Scientist: The target is a DUF3558 domain-containing protein from Allokutzneria, with this sequence: MPDHPVRRLGLIAVVLAVAITGCTTSQAGTAIPQDTITEVARPAATTTRRADRPRELKLDNIRPCELLTPAQRQELKIDQPFKELTEYNFNAPVCDFHSNPETASIVFVVLLDRDADFFAPGKLAAETRAIRVLGFPAFEAHVKQGKPGNEGCSVNVGVADGQVLRTQYVEQGRYKDPLSHEELCRRATRNAEIAVGNLLARG

The starting nanobody, numbered sequentially like the target, is: EVQLQASGGGLVQAGGSLRLSCAASRSLLSSYSTGWYRQAPGKQRELVASINRGGYTYYPDSVKGRFAISRDNAENTVYLQMNSLKPEDTAVYYCNTEVMMDIEFWGQGTQVTVSS

Predicted complex (target, then binder):
Amino acid sequence: MPDHPVRRLGLIAVVLAVAITGCTTSQAGTAIPQDTITEVARPAATTTRRADRPRELKLDNIRPCELLTPAQRQELKIDQPFKELTEYNFNAPVCDFHSNPETASIVFVVLLDRDADFFAPGKLAAETRAIRVLGFPAFEAHVKQGKPGNEGCSVNVGVADGQVLRTQYVEQGRYKDPLSHEELCRRATRNAEIAVGNLLARG
Amino acid sequence: EVQLQASGGGLVQAGGSLRLSCAASRSLLSSYSTGWYRQAPGKQRELVASINRGGYTYYPDSVKGRFAISRDNAENTVYLQMNSLKPEDTAVYYCNTEVMMDIEFWGQGTQVTVSS
Repeated sequence: MPDHPVRRLGLIAVVLAVAITGCTTSQAGTAIPQDTITEVARPAATTTRRADRPRELKLDNIRPCELLTPAQRQELKIDQPFKELTEYNFNAPVCDFHSNPETASIVFVVLLDRDADFFAPGKLAAETRAIRVLGFPAFEAHVKQGKPGNEGCSVNVGVADGQVLRTQYVEQGRYKDPLSHEELCRRATRNAEIAVGNLLARG
Repeated sequence: EVQLQASGGGLVQAGGSLRLSCAASRSLLSSYSTGWYRQAPGKQRELVASINRGGYTYYPDSVKGRFAISRDNAENTVYLQMNSLKPEDTAVYYCNTEVMMDIEFWGQGTQVTVSS
């Protein structure tokens, strides 16, 4: 029986309970009490505008279908023509690389209108954790959808101010041998590392 | 924002069929998944069918073989064909689309009532 999507709040609540050292101790006005408030500034001075990252990787002219080289596509067993799409709700270019051998797709989304903290824990109905991708701040997220063989994981990398490279690894009818959420997320993170590495090499 | 309009509900005798429609205000081609949920009074909302971007479907055992989801990309519409209906299929049916897996948009419900 698939769960109601809204019910994912339970997982988020568990994370929040662990993180709460003082959930409404509004010293910082955030759910991250361990984010040491720089005492230099009052609540109006949020601690990090410029996320701690190695440099800015602007995506303004990046086509997501160019984020994997031909050799990388072959190594990742991408054997189908890739699909170039637009996500109209976010006006975001998308590339879907499909692998029949893996019964899965690698998806890149270029987001030019938000910071990575849009995907931070407690913001969406997903189980999320903060990670690093080649030194860039990122959020890994999976959603329990109750659809074995058609689930996925995302990694949202804050590559520049107001810009996110979103990577997804998504099962596409993997009914015989569905992957665990941990494996889905490992693959999404690997692919994010490849794409960010390619962006770093360009510049 | 995509808006979803579900329709096609109604009253039907047990053993009968209904076809629900979910019309989207814009393309669903980039959506991670689009599907149908139902909620009977006093029960939790449950997924009854989904179709992902690659065209792969999922059905829980309670409806597998009786329900079929399909997609018309030219009309931005997703359908739920419900056959061999039973009284326990009585519920409000909702469609949703999962944009980028983590972001959901929901349609208003359509009532399906199956009488014995």

Colleague: The structures and the effects of each sequence change are all computed predictions, not measurements.

Scientist: The first candidate is M100F. The binder's Met100, in CDR3, nestles against the target's Phe90, Leu111 and Arg166, and hydrogen-bonds to the Arg166 backbone. Does a ring fit there?

Colleague: It is predicted to be very harmful. No reliable binding pose emerges, perhaps because the site accommodates a flexible methionine but not a broad, rigid ring.

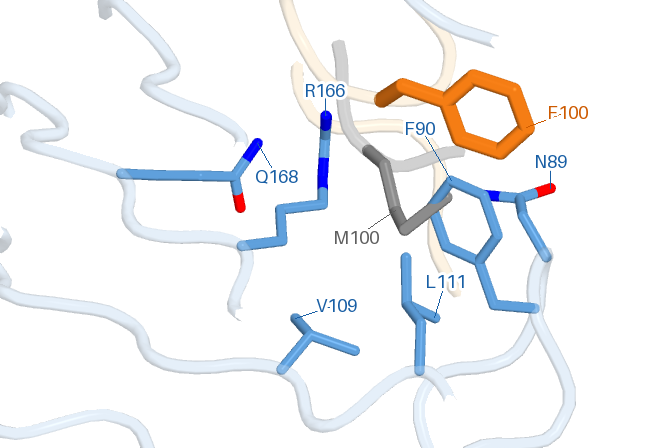
M100F near the target's Phe90, Leu111 and Arg166, with the old side chain gray, the new one orange and target residues blue. In every panel, a dashed line is a polar contact in that particular model; the text counts only contacts that most of the models share.

Scientist: What about Y56N in CDR2? The tyrosine lies against the target's loop residues Gln172 and Gly173.

Colleague: This is also predicted to be strongly harmful. Asn56 touches the target's Tyr175 instead, the pose shifts, and hydrogen bonds to the target's Thr86, Tyr88 and Asn89 disappear. Asparagine is probably too small to replace the ring's surface.

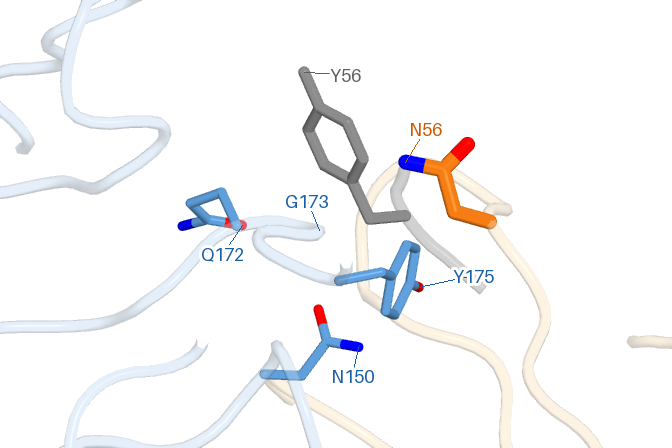
Y56N beside the target's Gln172, Gly173 and Tyr175.

Scientist: Next is Y32L in CDR1. Tyr32 rests on the target's Val170 and hydrogen-bonds to the backbone at Asn150 and Gly152.

Colleague: The prediction is a very harmful change. Leucine still reaches Val170, but it has no hydroxyl, so those hydrogen bonds vanish and the binder shifts. The site seems to need a polar tip as well as a hydrophobic body.

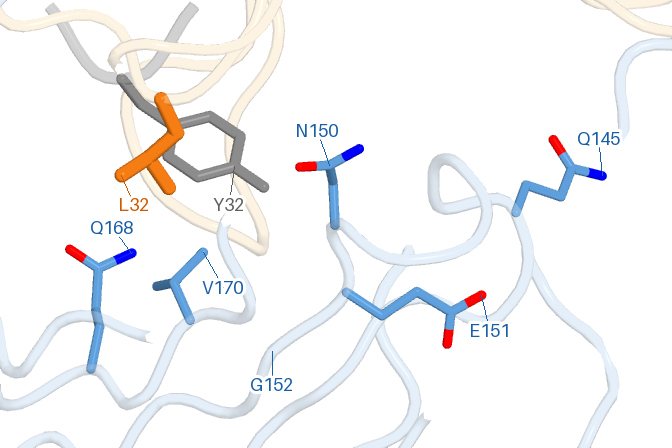
Y32L with the target's Asn150, Gly152 and Val170.

Scientist: And S50I? This CDR2 serine sits against the target's Lys147.

Colleague: Isoleucine is predicted to be highly harmful. It touches both Lys147 and Asn150 on the target, so the contacts alone don't explain the loss. A bulky hydrophobic group may crowd that polar loop.

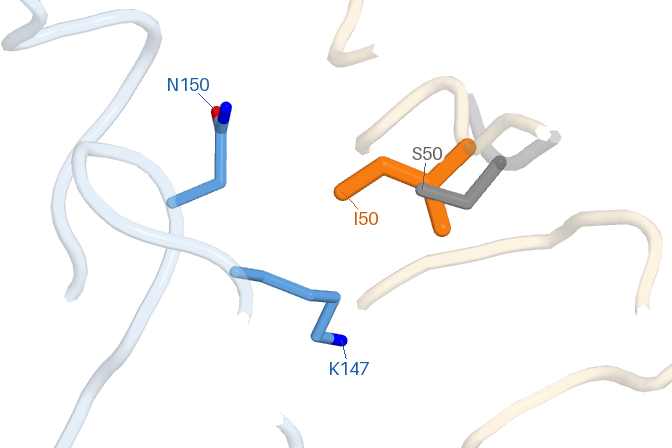
S50I next to the target's Lys147 and Asn150.

Scientist: How does G54P fare? Gly54, also in CDR2, only grazes the target's Gln172.

Colleague: It comes out as very harmful in the prediction. Proline makes fuller contact with Gln172, but the binder's Tyr32 loses its bond to the target's Gly152, and Tyr56 leaves the target's Gly173. Proline's constrained backbone may distort CDR2.

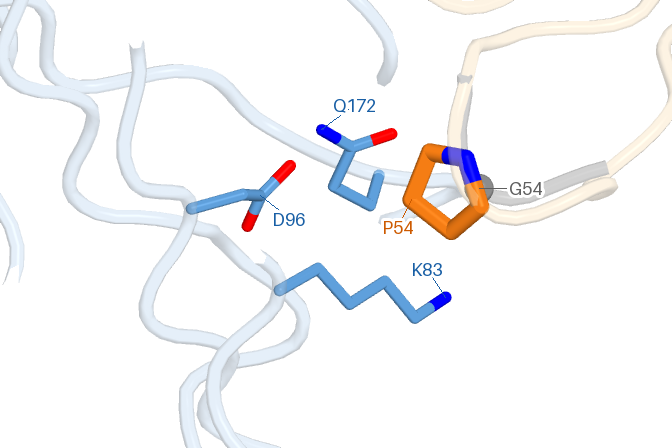
G54P near the target's Asp96 and Gln172.

Scientist: Back at the binder's Tyr56, which covers the target's Gln172 and Gly173, what does Y56L do?

Colleague: It is predicted to be harmful, though less so than asparagine. Leu56 rests against the target's Tyr175 and forms a backbone hydrogen bond with it, while the binder shifts and loses bonds to the target's Tyr88 and Asn89. Hydrophobic bulk apparently replaces only part of what the ring provides.

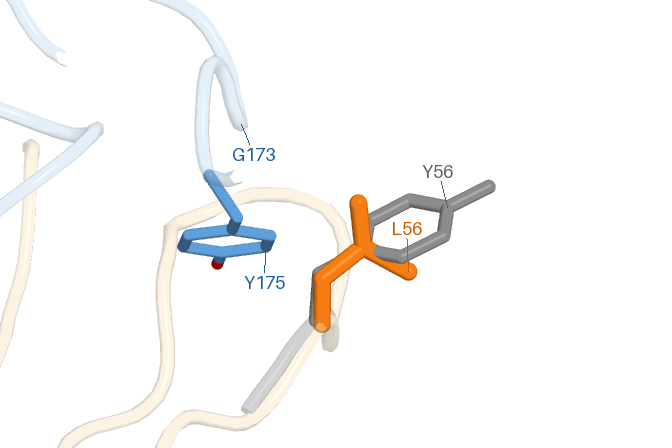
Y56L by the target's Gly173 and Tyr175, with the old binder laid onto the new pose.

Scientist: Consider D102E in CDR3. The aspartate touches the target's Leu124 and forms a salt bridge with Arg166.

Colleague: That mutation is predicted to be helpful, and this candidate becomes the current lead. Glu102 keeps those contacts and adds a hydrogen bond to the target's Ser154, while the binder's Ile103 now meets Leu124 too. The extra methylene probably lets the same charge reach farther across the target's strands.

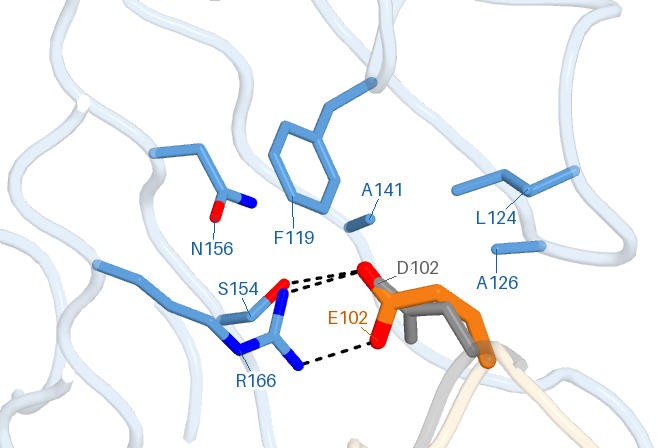
D102E among the target's Leu124, Ser154 and Arg166.

Scientist: With Glu102 in place, what about N52S? Asn52 in CDR2 hydrogen-bonds to the target's Asn150 and Gln172.

Colleague: On this background it is predicted to be harmful. Serine keeps only the Gln172 bond, and the binder's Thr57 loses its backbone bond to Asn150. The shorter side chain seems less able to link the two target loops here.

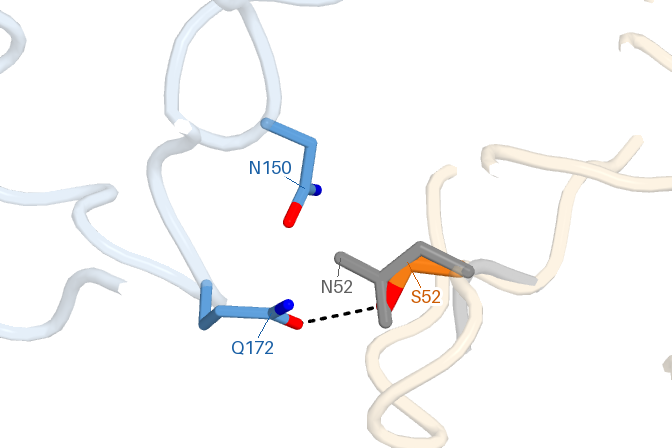
N52S with the target's Asn150 and Gln172, the old binder laid onto the new pose.

Scientist: Then G54R, replacing the binder's glycine that just brushes the target's Gln172?

Colleague: It is predicted to be harmless, with no real gain, so the current lead stands. Arg54 forms a salt bridge with the target's Asp96 and lies against His98 and Gln172. The cost of ordering and desolvating a long, charged side chain may offset those contacts.

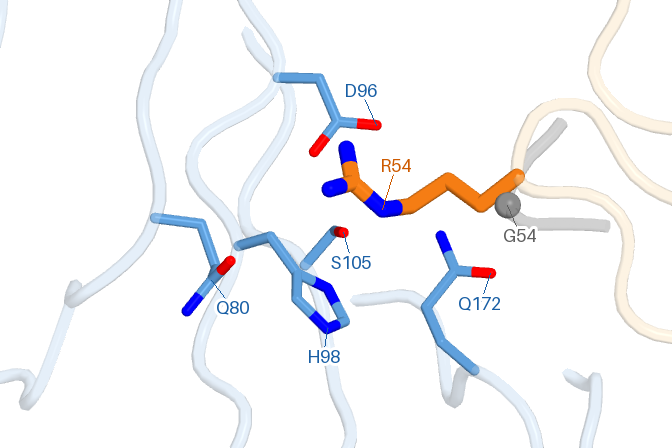
G54R near the target's Asp96, His98 and Gln172.

Scientist: What happens with S27R? That CDR1 serine touches the target's Tyr88.

Colleague: The predicted effect is neutral, and the mutation isn't kept. Arginine retains the contact and adds a hydrogen bond to Tyr88, but the binder's Val2 and Ser30 lose their bonds to the target's Asn89 and Thr86. It looks like an even trade.

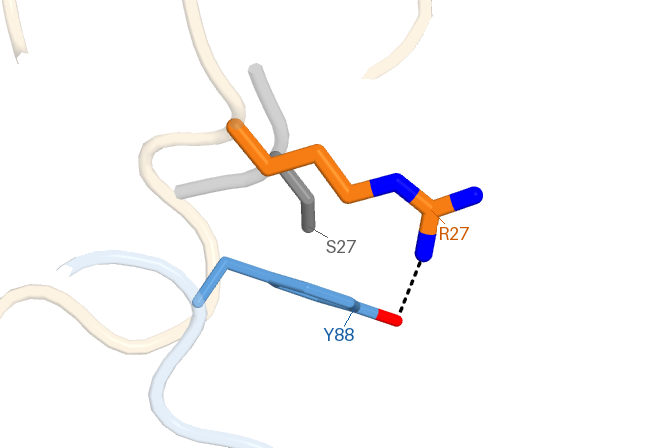
S27R beside the target's Tyr88.

Scientist: And Y56E, putting a charge where the binder's ring meets the target's Gln172 and Gly173?

Colleague: Glutamate is predicted to be severely harmful. It touches Gly173 and hydrogen-bonds to the target's Tyr175, but the binder's Asn52 and Thr57 lose bonds to Gln172 and Asn150. Asparagine, leucine and glutamate all give up the Gln172 contact, suggesting that the broad aromatic ring helps seat CDR2.

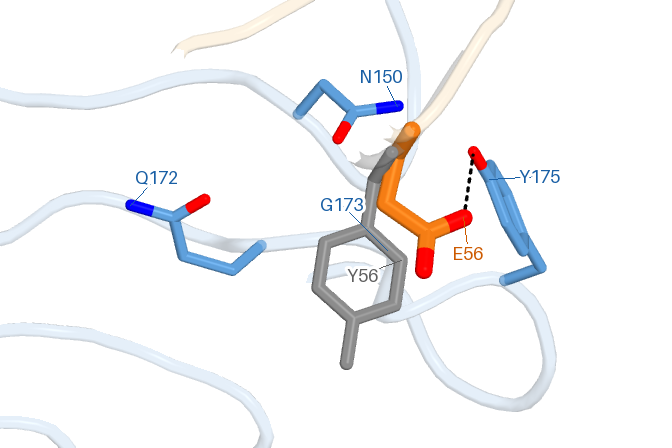
Y56E with the target's Gln172, Gly173 and Tyr175.

Scientist: Now S30T+N52S+G54R. In CDR1, Ser30 touches the target's Leu85 and Glu87, and hydrogen-bonds to Glu87 and the Thr86 backbone. In CDR2, Asn52 bonds to the target's Asn150 and Gln172, which Gly54 skims.

Colleague: Together they are predicted to be helpful, and all three join Glu102 in the current lead. The pose shifts. Thr30 keeps Leu85 and Glu87 but drops the Thr86 bond, and Ser52 bonds only to Gln172. Arg54 pairs with the target's Asp96, touches His98 and makes a backbone hydrogen bond with Gln172.

Alone, N52S is unfavorable and G54R neutral, while S30T never appears separately. The gain could come from threonine or from the combination settling differently.

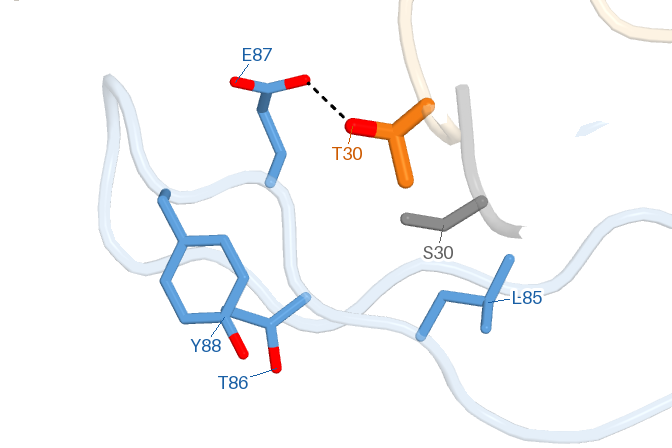
S30T along the target's Leu85, Thr86 and Glu87.

Scientist: What about R53K on that lead? Arg53 in CDR2 lies against the target's Asp96 and forms a salt bridge with it.

Colleague: Although the charge stays, it is predicted to be very harmful. Lysine loses Asp96 and only skirts the target's Gln172. The binder shifts, and its Thr30 loses the Leu85 contact and the Glu87 bond. Arginine's reach and flat, hydrogen-bonding head probably matter beyond charge alone.

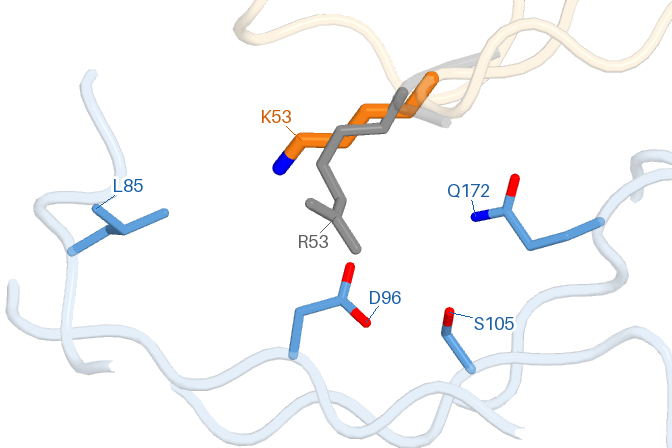
R53K near the target's Asp96 and Gln172.

Scientist: Next comes T34N in CDR1, where the threonine has no consistent contact with the target.

Colleague: The prediction calls it helpful, so Asn34 enters the current lead. It makes no lasting contact either, but the pose shifts and the binder's Met100 reaches Phe119 in a target helix. The effect is presumably indirect, perhaps through loop positioning, and the contacts don't establish how.

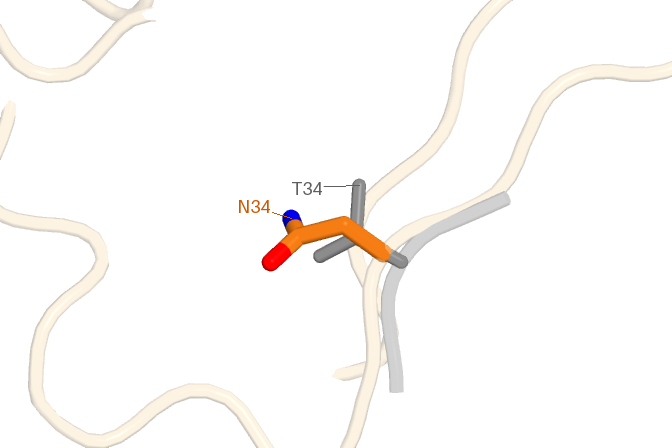
T34N, with no target residue close enough to be drawn.

Scientist: How about R54N? The binder's Arg54 now forms a salt bridge with the target's Asp96, and both touches and hydrogen-bonds to His98 and Gln172.

Colleague: A strongly harmful effect is predicted. Asparagine keeps a His98 bond and touches Gln172, but the salt bridge goes, as does the contact between the binder's Met100 and the target's Phe119. Since arginine and glycine perform alike earlier, either this lead has come to depend on arginine, or asparagine is an especially poor fit.

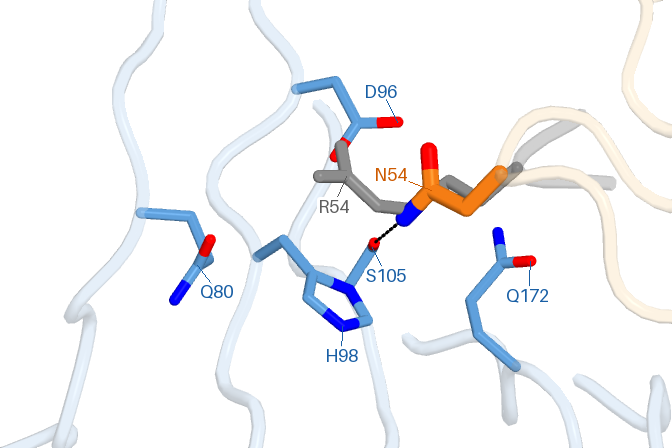
R54N beside the target's Asp96, His98 and Gln172.

Scientist: And R26L+T30Q+S52N? In CDR1, Arg26 hydrogen-bonds to the target's Tyr88 backbone, while Thr30 rests against Leu85, Glu87 and Val94 and bonds to Glu87. In CDR2, Ser52 touches the target's Asn150 and bonds to Gln172.

Colleague: The set is predicted to be harmful, leaving the current lead unchanged. Leu26 touches the target's Asn89 instead of bonding to Tyr88, Gln30 retains only Leu85, and Asn52 keeps the Gln172 bond. The binder's Val2 also leaves Asn89. A looser hold around the target's Glu87 is a plausible cause, but no single mutation can be blamed.

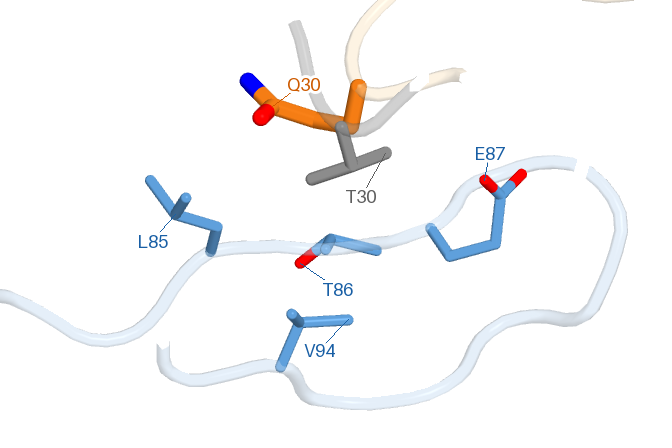
T30Q with the target's Leu85, Glu87 and Val94.

Scientist: Which design is best overall?

Colleague: The one carrying S30T+T34N+N52S+G54R+D102E, which is predicted to be far better than the start, with a confidently modelled interface. Its sequence is: EVQLQASGGGLVQAGGSLRLSCAASRSLLTSYSNGWYRQAPGKQRELVASISRRGYTYYPDSVKGRFAISRDNAENTVYLQMNSLKPEDTAVYYCNTEVMMEIEFWGQGTQVTVSS

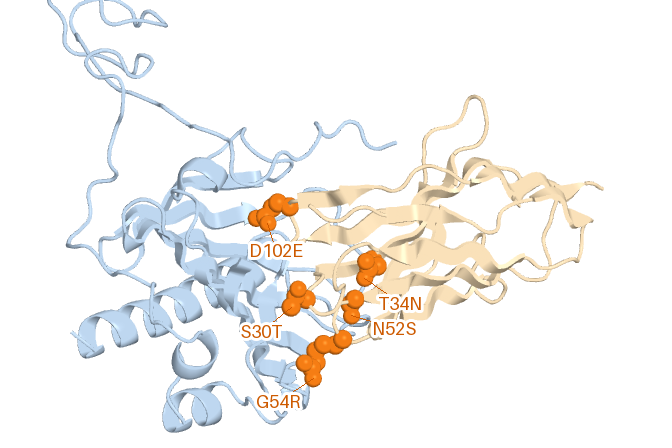
The final complex, with the target pale blue, the binder pale orange and side chains that differ from the start as orange spheres.

Scientist: So what does this target want from a binder?

Colleague: In CDR3, the predictions favor flexible Met100 against the target's Phe90, Phe119 and Arg166, with Glu102 long enough to reach both Arg166 and Ser154.

In CDR2, they favor Arg53 paired with the target's Asp96, joined in the best design by Arg54. They also favor aromatic Tyr56 across the target's Gln172, Gly173 and Tyr175, and a small serine at 50 beside Lys147. Ser52 is supported only in company with Thr30 and Arg54.

In CDR1, they favor Tyr32 for its hydrogen bonds to the target's backbone at Asn150 and Gly152, and Asn34, apparently for an indirect role. The best design also holds the target's Glu87 with Thr30 and Tyr88 with Arg26, though neither is tested alone.

On the binder, they argue against phenylalanine at 100, leucine at 32, isoleucine at 50, lysine at 53, proline or asparagine at 54, and giving up the ring at 56. A new contact is no guarantee of a predicted gain, especially when it costs contacts elsewhere.